# Interface mutations in a minibinder against a Brucellaceae DUF3168 protein

The target was a DUF3168 domain-containing protein from Brucellaceae, or possibly one domain of it: MNGAALVLQKAILAWLQAAPLLMEKLHGQGIYDNVPPHAAFPYISFGQSQIYAWDTDSGTGEEHNLVLHIWARSNGRRQVLELMMLVEGLMEALASSQQKPDIGGYHLVNLTLQSSQTRNDDLRDGYNGQLRYRAVTEKIEGA

The starting design was a 63-residue minibinder: NEEKEEAEELLGVSIDTYKSLAKEYEEAKKSGKASKEELENILLQMGIMSVVIQLIKRRIAQF

The two are predicted to dock like this:
Amino acid sequence: MNGAALVLQKAILAWLQAAPLLMEKLHGQGIYDNVPPHAAFPYISFGQSQIYAWDTDSGTGEEHNLVLHIWARSNGRRQVLELMMLVEGLMEALASSQQKPDIGGYHLVNLTLQSSQTRNDDLRDGYNGQLRYRAVTEKIEGA
Amino acid sequence: NEEKEEAEELLGVSIDTYKSLAKEYEEAKKSGKASKEELENILLQMGIMSVVIQLIKRRIAQF
């Protein structure tokens, strides 16, 4: 994971963790970049991400394809749907904020939902929601 | 359907959260003791909730 990817992930994590309604619905459980063993449901985790060069007239940037997973127990479809809607709204608020957040030496140029889906996961005895995002970051000059 | 019902329930909770923040803002403002930073943070949270509410409303309209 390069520097832009790490910083973007940390910024998204902090943004979501600062949302009282989301944290209430997670029952104080975590949002993880590295899911601990036996993490209690429900929780949110980052999935795999892919980074591509994105050069512009104004500077050098990166395109990110990143995934958020929402996990609940197998009978938790309603809980997953609720959490997915909250996360989607929070991500939209991040994307449309009055000031694009300064992400540790990068500008967040855009952040767009690409797909959402849900599934049962028999191995985890859980229900999964997946939100896939495309983001573009640009390095701040002199940062 | 179940998805619409869940979205409607979440809309209600989200609106209640917004109203609580608005009440908190007015109380903090009337107290005269809240810092500019505290007031701005409450307004920020209200703005975030407004976007969340708009997204849920759009989702409901699509059913």
């Amino acid at each position: 994971m390069n520097g832009a990817a790490l910083v973007l992930q940390k910024a998204i994590l902090a943004w979501l963790q600062a949302a009282p309604l989301l944290m209430e619905k997670l029952h104080g459980q975590g949002i993880y970049d590295n899911v601990p063993p036996h993490a209690a449901f429900p929780y949110i985790s980052f999935g795999q991400s892919q980074i591509y060069a994105w050069d512009t007239d104004s500077g050098t940037g990166e395109e990110h394809n990143l995934v958020l997973h929402i996990w609940a127990r197998s009978n938790g479809r309603r809980q997953v749907l609720e959490l997915m809607m909250l996360v989607e709204g929070l991500m939209e608020a991040l994307a449309s904020s009055q000031q694009k957040p300064d992400i540790g030496g990068y500008h967040l140029v855009n952040l767009t939902l690409q797909s959402s889906q849900t599934r049962n996961d028999d191995l985890r005895d859980g229900y999964n929601g997946q939100l896939r995002y495309r983001a573009v970051t640009e390095k701040i000059e002199g940062a | 359907n179940e998805e619409k019902e869940e979205a409607e329930e979440l809309l209600g909770v989200s609106i209640d959260t917004y109203k609580s923040l608005a009440k908190e803002y007015e109380e903090a403002k009337k107290s005269g003791k809240a810092s500019k930073e505290e007031l701005e943070n409450i307004l920020l949270q209200m703005g975030i909730m407004s976007v969340v509410i708009q997204l849920i409303k759009r989702r409901i309209a699509q059913f």

The site was a helical surface of the target, with a largely nonpolar middle formed by W15, L21, L81, M85, L86, G89, L90 and A93. Target R77, R78 and E82 made one charged edge, and E88 and E92 another. Binder helix 1 presented glutamates to the target arginines and laid A7 and L10 against target M85. Binder helix 2 contributed I48, V51, V52 and L55, while its R58 and R59 formed salt bridges with target E92 and E88, respectively.

All structures and outcomes reported here were computed, not measured. Each round placed one binder mutation on the best design so far.

## Helix 1 over the nonpolar surface

Round 1 introduced S14M in helix 1, where the serine only grazed target L21. The binder bearing S14M was predicted to underperform the starting design by a wide margin. It could not be placed reliably on the target, so no contacts could be assigned to the methionine. A long side chain may have needed more room than this position offered.

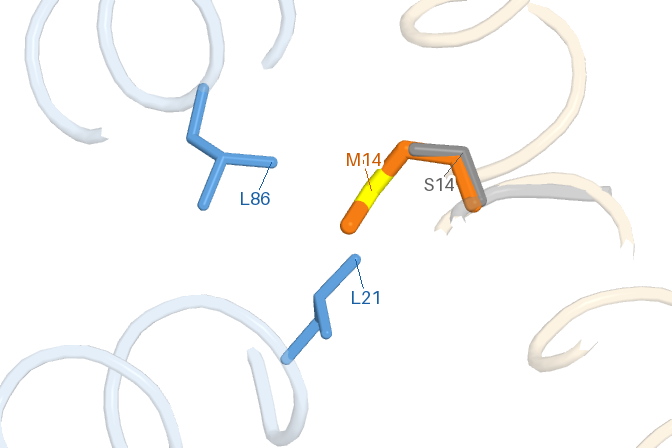
S14M near target L21 and L86, with the variant laid onto the earlier design's pose, the old side chain in gray, the new one in orange and target residues in blue. Only one of the repeated predictions is pictured each time, with dashes for its possible hydrogen bonds; some don't hold up in repeat predictions, and the text doesn't count them.

Round 2 tested L10N, at a leucine that rested against target E82, M85 and L86. As a result of L10N, much of the predicted affinity was lost. The variant had no well-defined binding mode. Asparagine is shorter than leucine and polar, and it probably left a hydrophobic patch poorly covered while finding few partners for its amide.

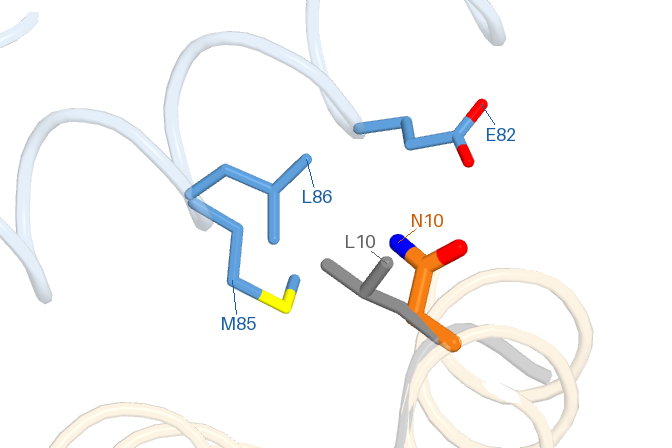
L10N beside target E82, M85 and L86.

## The C terminus and helix 2

Round 3 made F63M in the binder's terminal loop, where the phenylalanine had no lasting contact with the target. Against the starting design, F63M was weaker in predicted binding. The methionine made no lasting contact either. Elsewhere, binder T17 and Q45 gained packing against target L21 and P20, respectively, and binder E6 lost both its salt bridge to target R78 and its proximity to target E82. These mixed, distant changes did not clearly explain the result.

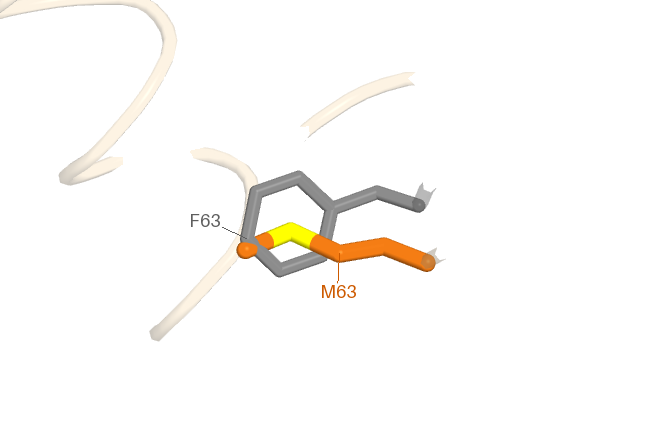
F63M, with no target residue close enough to be drawn.

Round 4 placed I48Y in helix 2, where the isoleucine lay against target W15. Computed affinity following I48Y turned out far lower. No dependable arrangement of the complex emerged. The rigid ring and polar hydroxyl of tyrosine may have been hard to fit into a space that suited a compact aliphatic group.

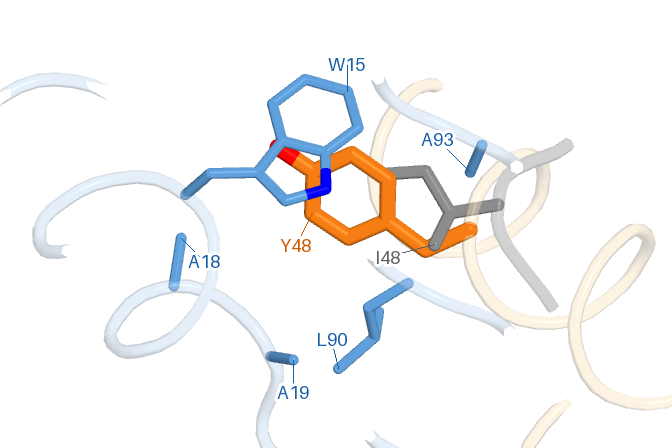
I48Y among target W15, A18, A19, L90 and A93.

Round 5 tested Q45Y, at a glutamine in marginal contact with target P20. The Q45Y variant's predicted affinity decreased sharply, leaving the starting design as the best so far. Its position on the target was uncertain, so contacts could not supply an explanation. Possibly a stiff aromatic group could not follow the edge of the site as the flexible glutamine did.

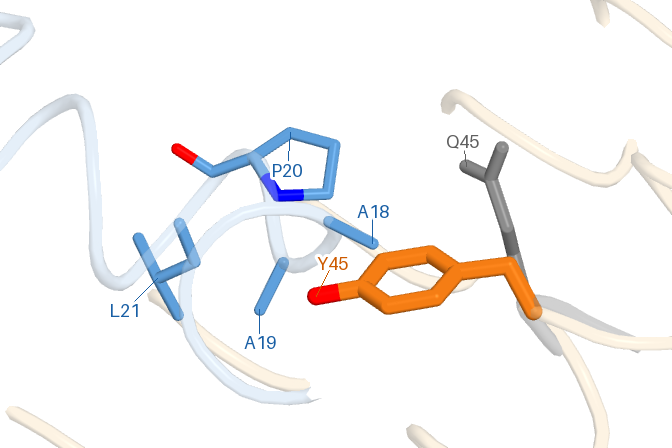
Q45Y near target A18, A19, P20 and L21.

## The two helices around target M85

Round 6 examined A7L, at a helix 1 alanine that sat against target M85. Modelled binding was greatly enhanced, and A7L was carried forward.

The leucine itself only brushed target L81, but the binder shifted on the surface. Binder L10 exchanged target M85 and L86 for L81, and binder Q45 gained contact with target L21. Binder E6 came to rest on target R77 and was no longer close to the like charge of target E82. The benefit therefore seemed to come from reseating the binder, perhaps with less repulsion between carboxylates, more than from direct packing by the leucine.

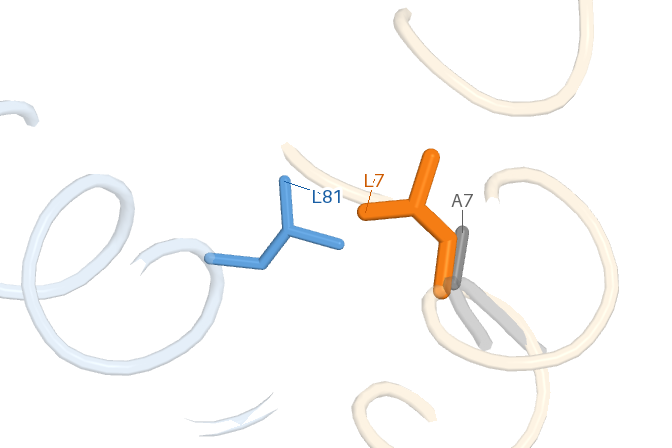
A7L near target L81, with the old binder laid onto the new pose.

Round 7 introduced L55S in helix 2, where the leucine of the A7L design leaned on target E88. The binder bearing L55S was predicted to fall far short of the best design so far. Serine scarcely reached target E88, although binder I48 gained contact with target G89 and binder R59 with target M85. These adjustments apparently could not replace the nonpolar bulk of leucine, which can cover even the methylene groups of a charged residue.

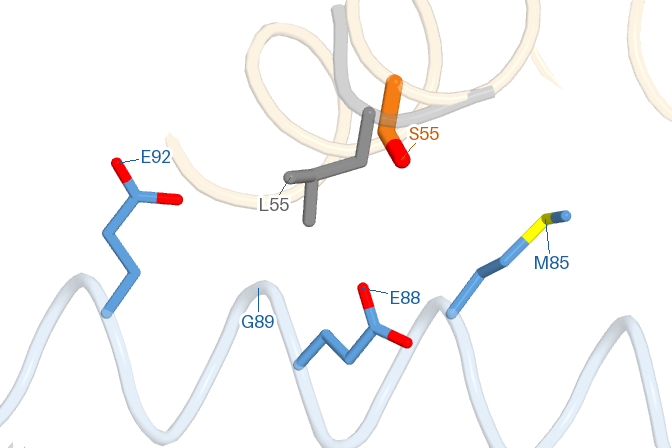
L55S beside target M85, E88, G89 and E92.

## The charged edges

Round 8 tested E6Y, at the glutamate now lying against target R77. As a result of E6Y, predicted affinity fell steeply. Tyrosine retained the contact with that arginine, but binder I48 lost its packing against target L21. The bulky ring gained no new partner and may have disturbed the seating of the other helix.

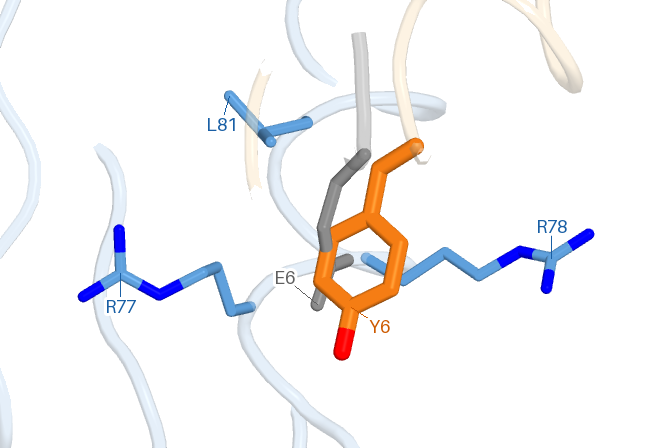
E6Y near target R77, R78 and L81.

Round 9 made E3Y, at a glutamate that lightly touched target R77 and L81. Compared with the best design so far, E3Y was predicted to bind more weakly. Tyrosine packed more fully against both target residues, yet binder I48 again separated from target L21. In this pose, a closer fit at the start of helix 1 seemed to come at a cost across the interface.

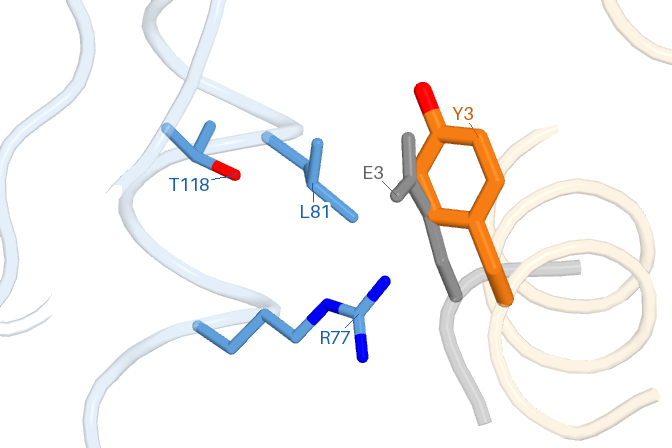
E3Y near target R77, L81 and T118.

Round 10 tested R59Y at the opposite edge, where the arginine formed a salt bridge with target E88 and a hydrogen bond with target S116. Modelled affinity following R59Y turned out much lower. Tyrosine lay against target M85 and E88 and hydrogen-bonded to the latter, while binder I48 lost contact with target L21. A neutral hydroxyl was probably a poor substitute for a charged group that had engaged both polar partners.

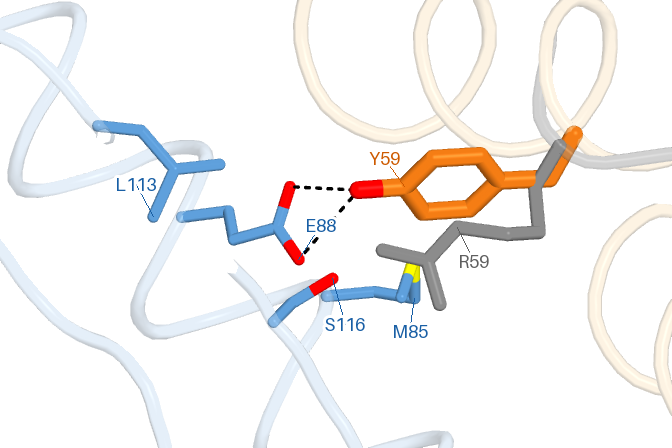
R59Y among target M85, E88, L113 and S116.

## Helix 2 beside target P20 and L21

Round 11 introduced I48F, at an isoleucine that contacted target L21 and L90 in the A7L design. The I48F variant's computed affinity decreased greatly. Phenylalanine kept both partners and also reached target L86 and G89, so the contacts alone did not explain the loss. Together with I48Y, the result suggested that aromatic size or shape was unsuitable here, with or without a hydroxyl.

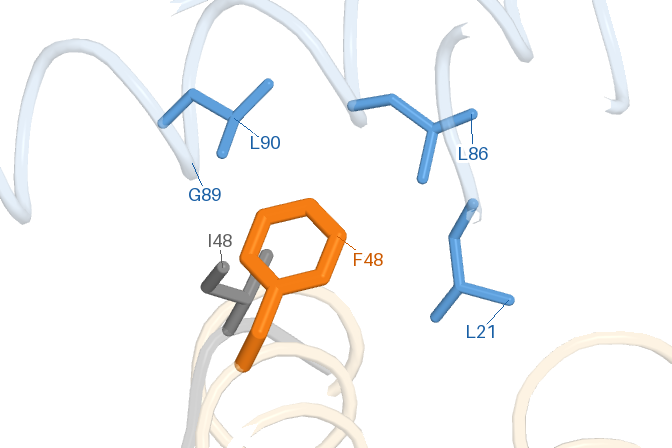
I48F among target L21, L86, G89 and L90.

Round 12 examined Q45V, at the glutamine that now lay across target P20 and L21. Predicted binding was severely diminished. The variant could not be positioned with confidence. Valine lacks both the reach and the amide of glutamine and is less favorable in a helix, any of which could have contributed.

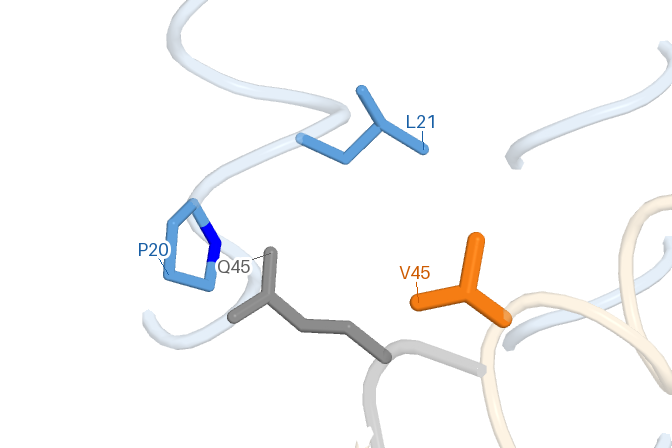
Q45V beside target P20 and L21.

Round 13 tested Q45N, keeping the amide but shortening the side chain that spanned target P20 and L21. The binder bearing Q45N was predicted to perform far below the best design so far, which still carried only A7L. Asparagine retained target L21 but not P20, and binder I48 lost its own contact with target L21. Since tyrosine, valine and asparagine all fared poorly, this position probably depended on glutamine's combination of length and flexibility.

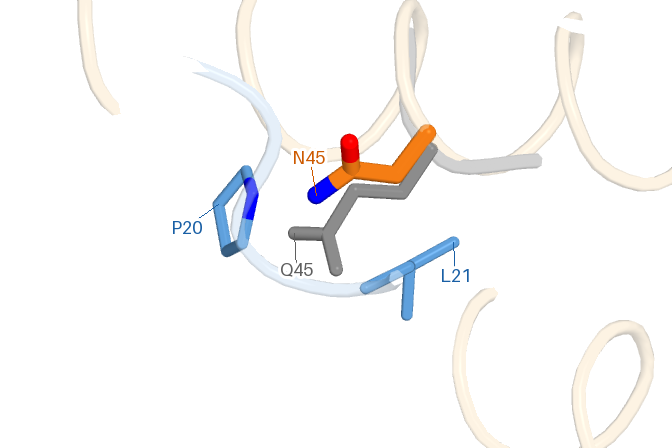
Q45N beside target P20 and L21.

## Helix 1 beside target R78 and L81

Round 14 made E6V, replacing the glutamate that rested on target R77. As a result of E6V, predicted affinity was gained, and A7L/E6V became the best design so far.

The pose shifted again, with valine settling against target R78, L81 and E82. Binder E2 gained packing against target R78, binder E5 formed a salt bridge with it, and binder L7 reached target M85. In exchange, binder L10 left target L81, and binder Q45 and I48 left target L21. A compact, uncharged residue could plausibly approach target E82 without the repulsion of glutamate or the bulk of tyrosine. The contact between binder I48 and target L21, lost in several weaker variants, was evidently dispensable in this pose.

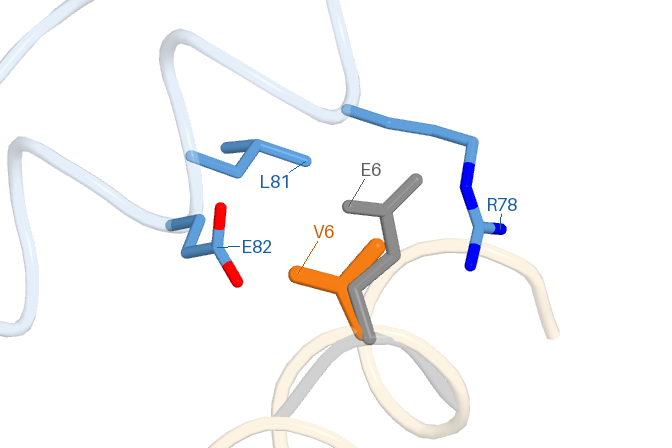
E6V near target R78, L81 and E82, with the old binder laid onto the new pose.

Round 15 placed E3Y on the A7L/E6V design, in which the glutamate lay against target L81. Against the best design so far, E3Y was stronger in predicted binding, and it was retained. Tyrosine kept the contact with target L81, and binder V52 gained packing against target L90. The ring may have covered the leucine better while allowing helix 2 to settle. The same mutation had been unfavorable in round 9, on a design that differed only in lacking E6V, so its value appeared to depend on position 6 and the accompanying pose.

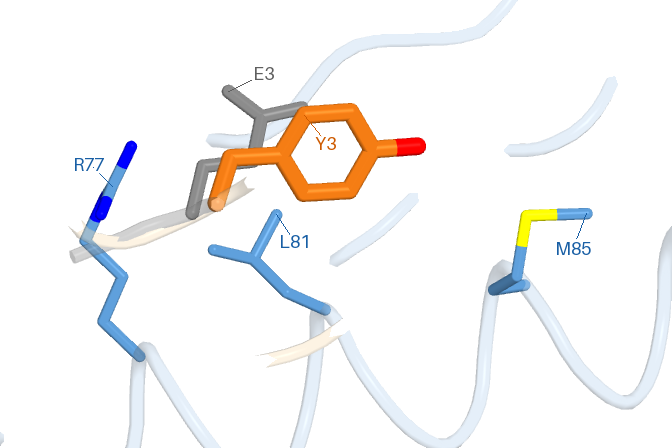
E3Y near target R77, L81 and M85.

Round 16 tested E5D, at the glutamate that formed a salt bridge with target R78. Computed affinity following E5D turned out essentially unchanged, and the glutamate was kept. The shorter aspartate made only glancing contact with the arginine. The bridge may have mattered little because binder E2 and E9 also supplied negative charge near the target arginines.

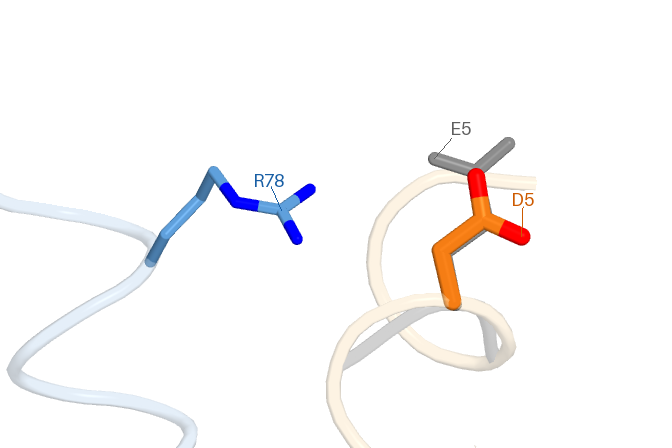
E5D beside target R78.

## Helix 2 beside target E92 and A93

Round 17 introduced V51I, at a valine in contact with target E92 and A93. The V51I variant's predicted affinity was maintained at about the same level, and the mutation was not adopted. Isoleucine touched the same residues, suggesting that the extra carbon was accommodated but added little useful packing.

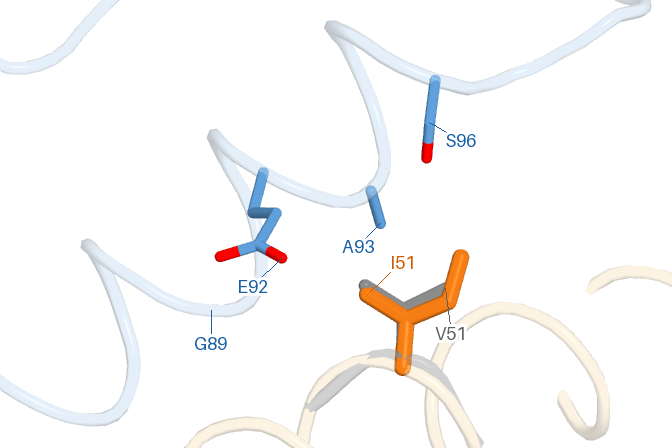
V51I near target G89, E92, A93 and S96.

## The interface as a whole

The best design overall carried E3Y/E6V/A7L. It was predicted to bind far better than the starting design, and its interface was modelled with confidence.

Its sequence was: NEYKEVLEELLGVSIDTYKSLAKEYEEAKKSGKASKEELENILLQMGIMSVVIQLIKRRIAQF

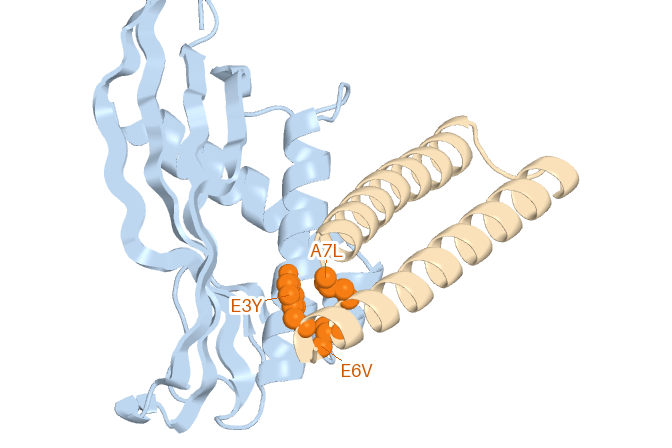
The whole complex, with the target in pale blue, the binder in pale orange and the E3Y/E6V/A7L side chains as orange spheres.

The predictions favored two helices with nonpolar side chains over the middle of the site. On binder helix 1, Y3 covered target L81, the compact V6 fitted among target R78, L81 and E82, and L7 and L10 met target M85, with L10 extending to target L86. Tyrosine at position 3 was favored only once valine occupied position 6. On binder helix 2, I48 lay against target W15 and A93, V52 against target G89 and L90, and L55 and I56 against target M85. Binder V13 and M49 covered target L21, although they, like V52 and I56, were never varied. Position 51 accepted valine or isoleucine about equally.

At the edges, the favored design used complementary charge, with binder E2, E5 and E9 facing target R77 and R78, and binder R58 and R59 facing target E92 and E88. Position 5 tolerated a shorter acid, whereas arginine was strongly preferred to tyrosine at 59. The predictions disfavored aromatic rings at binder positions 6 and 48, small polar residues in place of L10 or L55, methionine at 14 or 63, and every tested replacement of Q45. Overall, they favored aliphatic side chains of fitting size in the middle of the site and opposite charges around it, while extra bulk that merely touched more of the target brought no dependable benefit.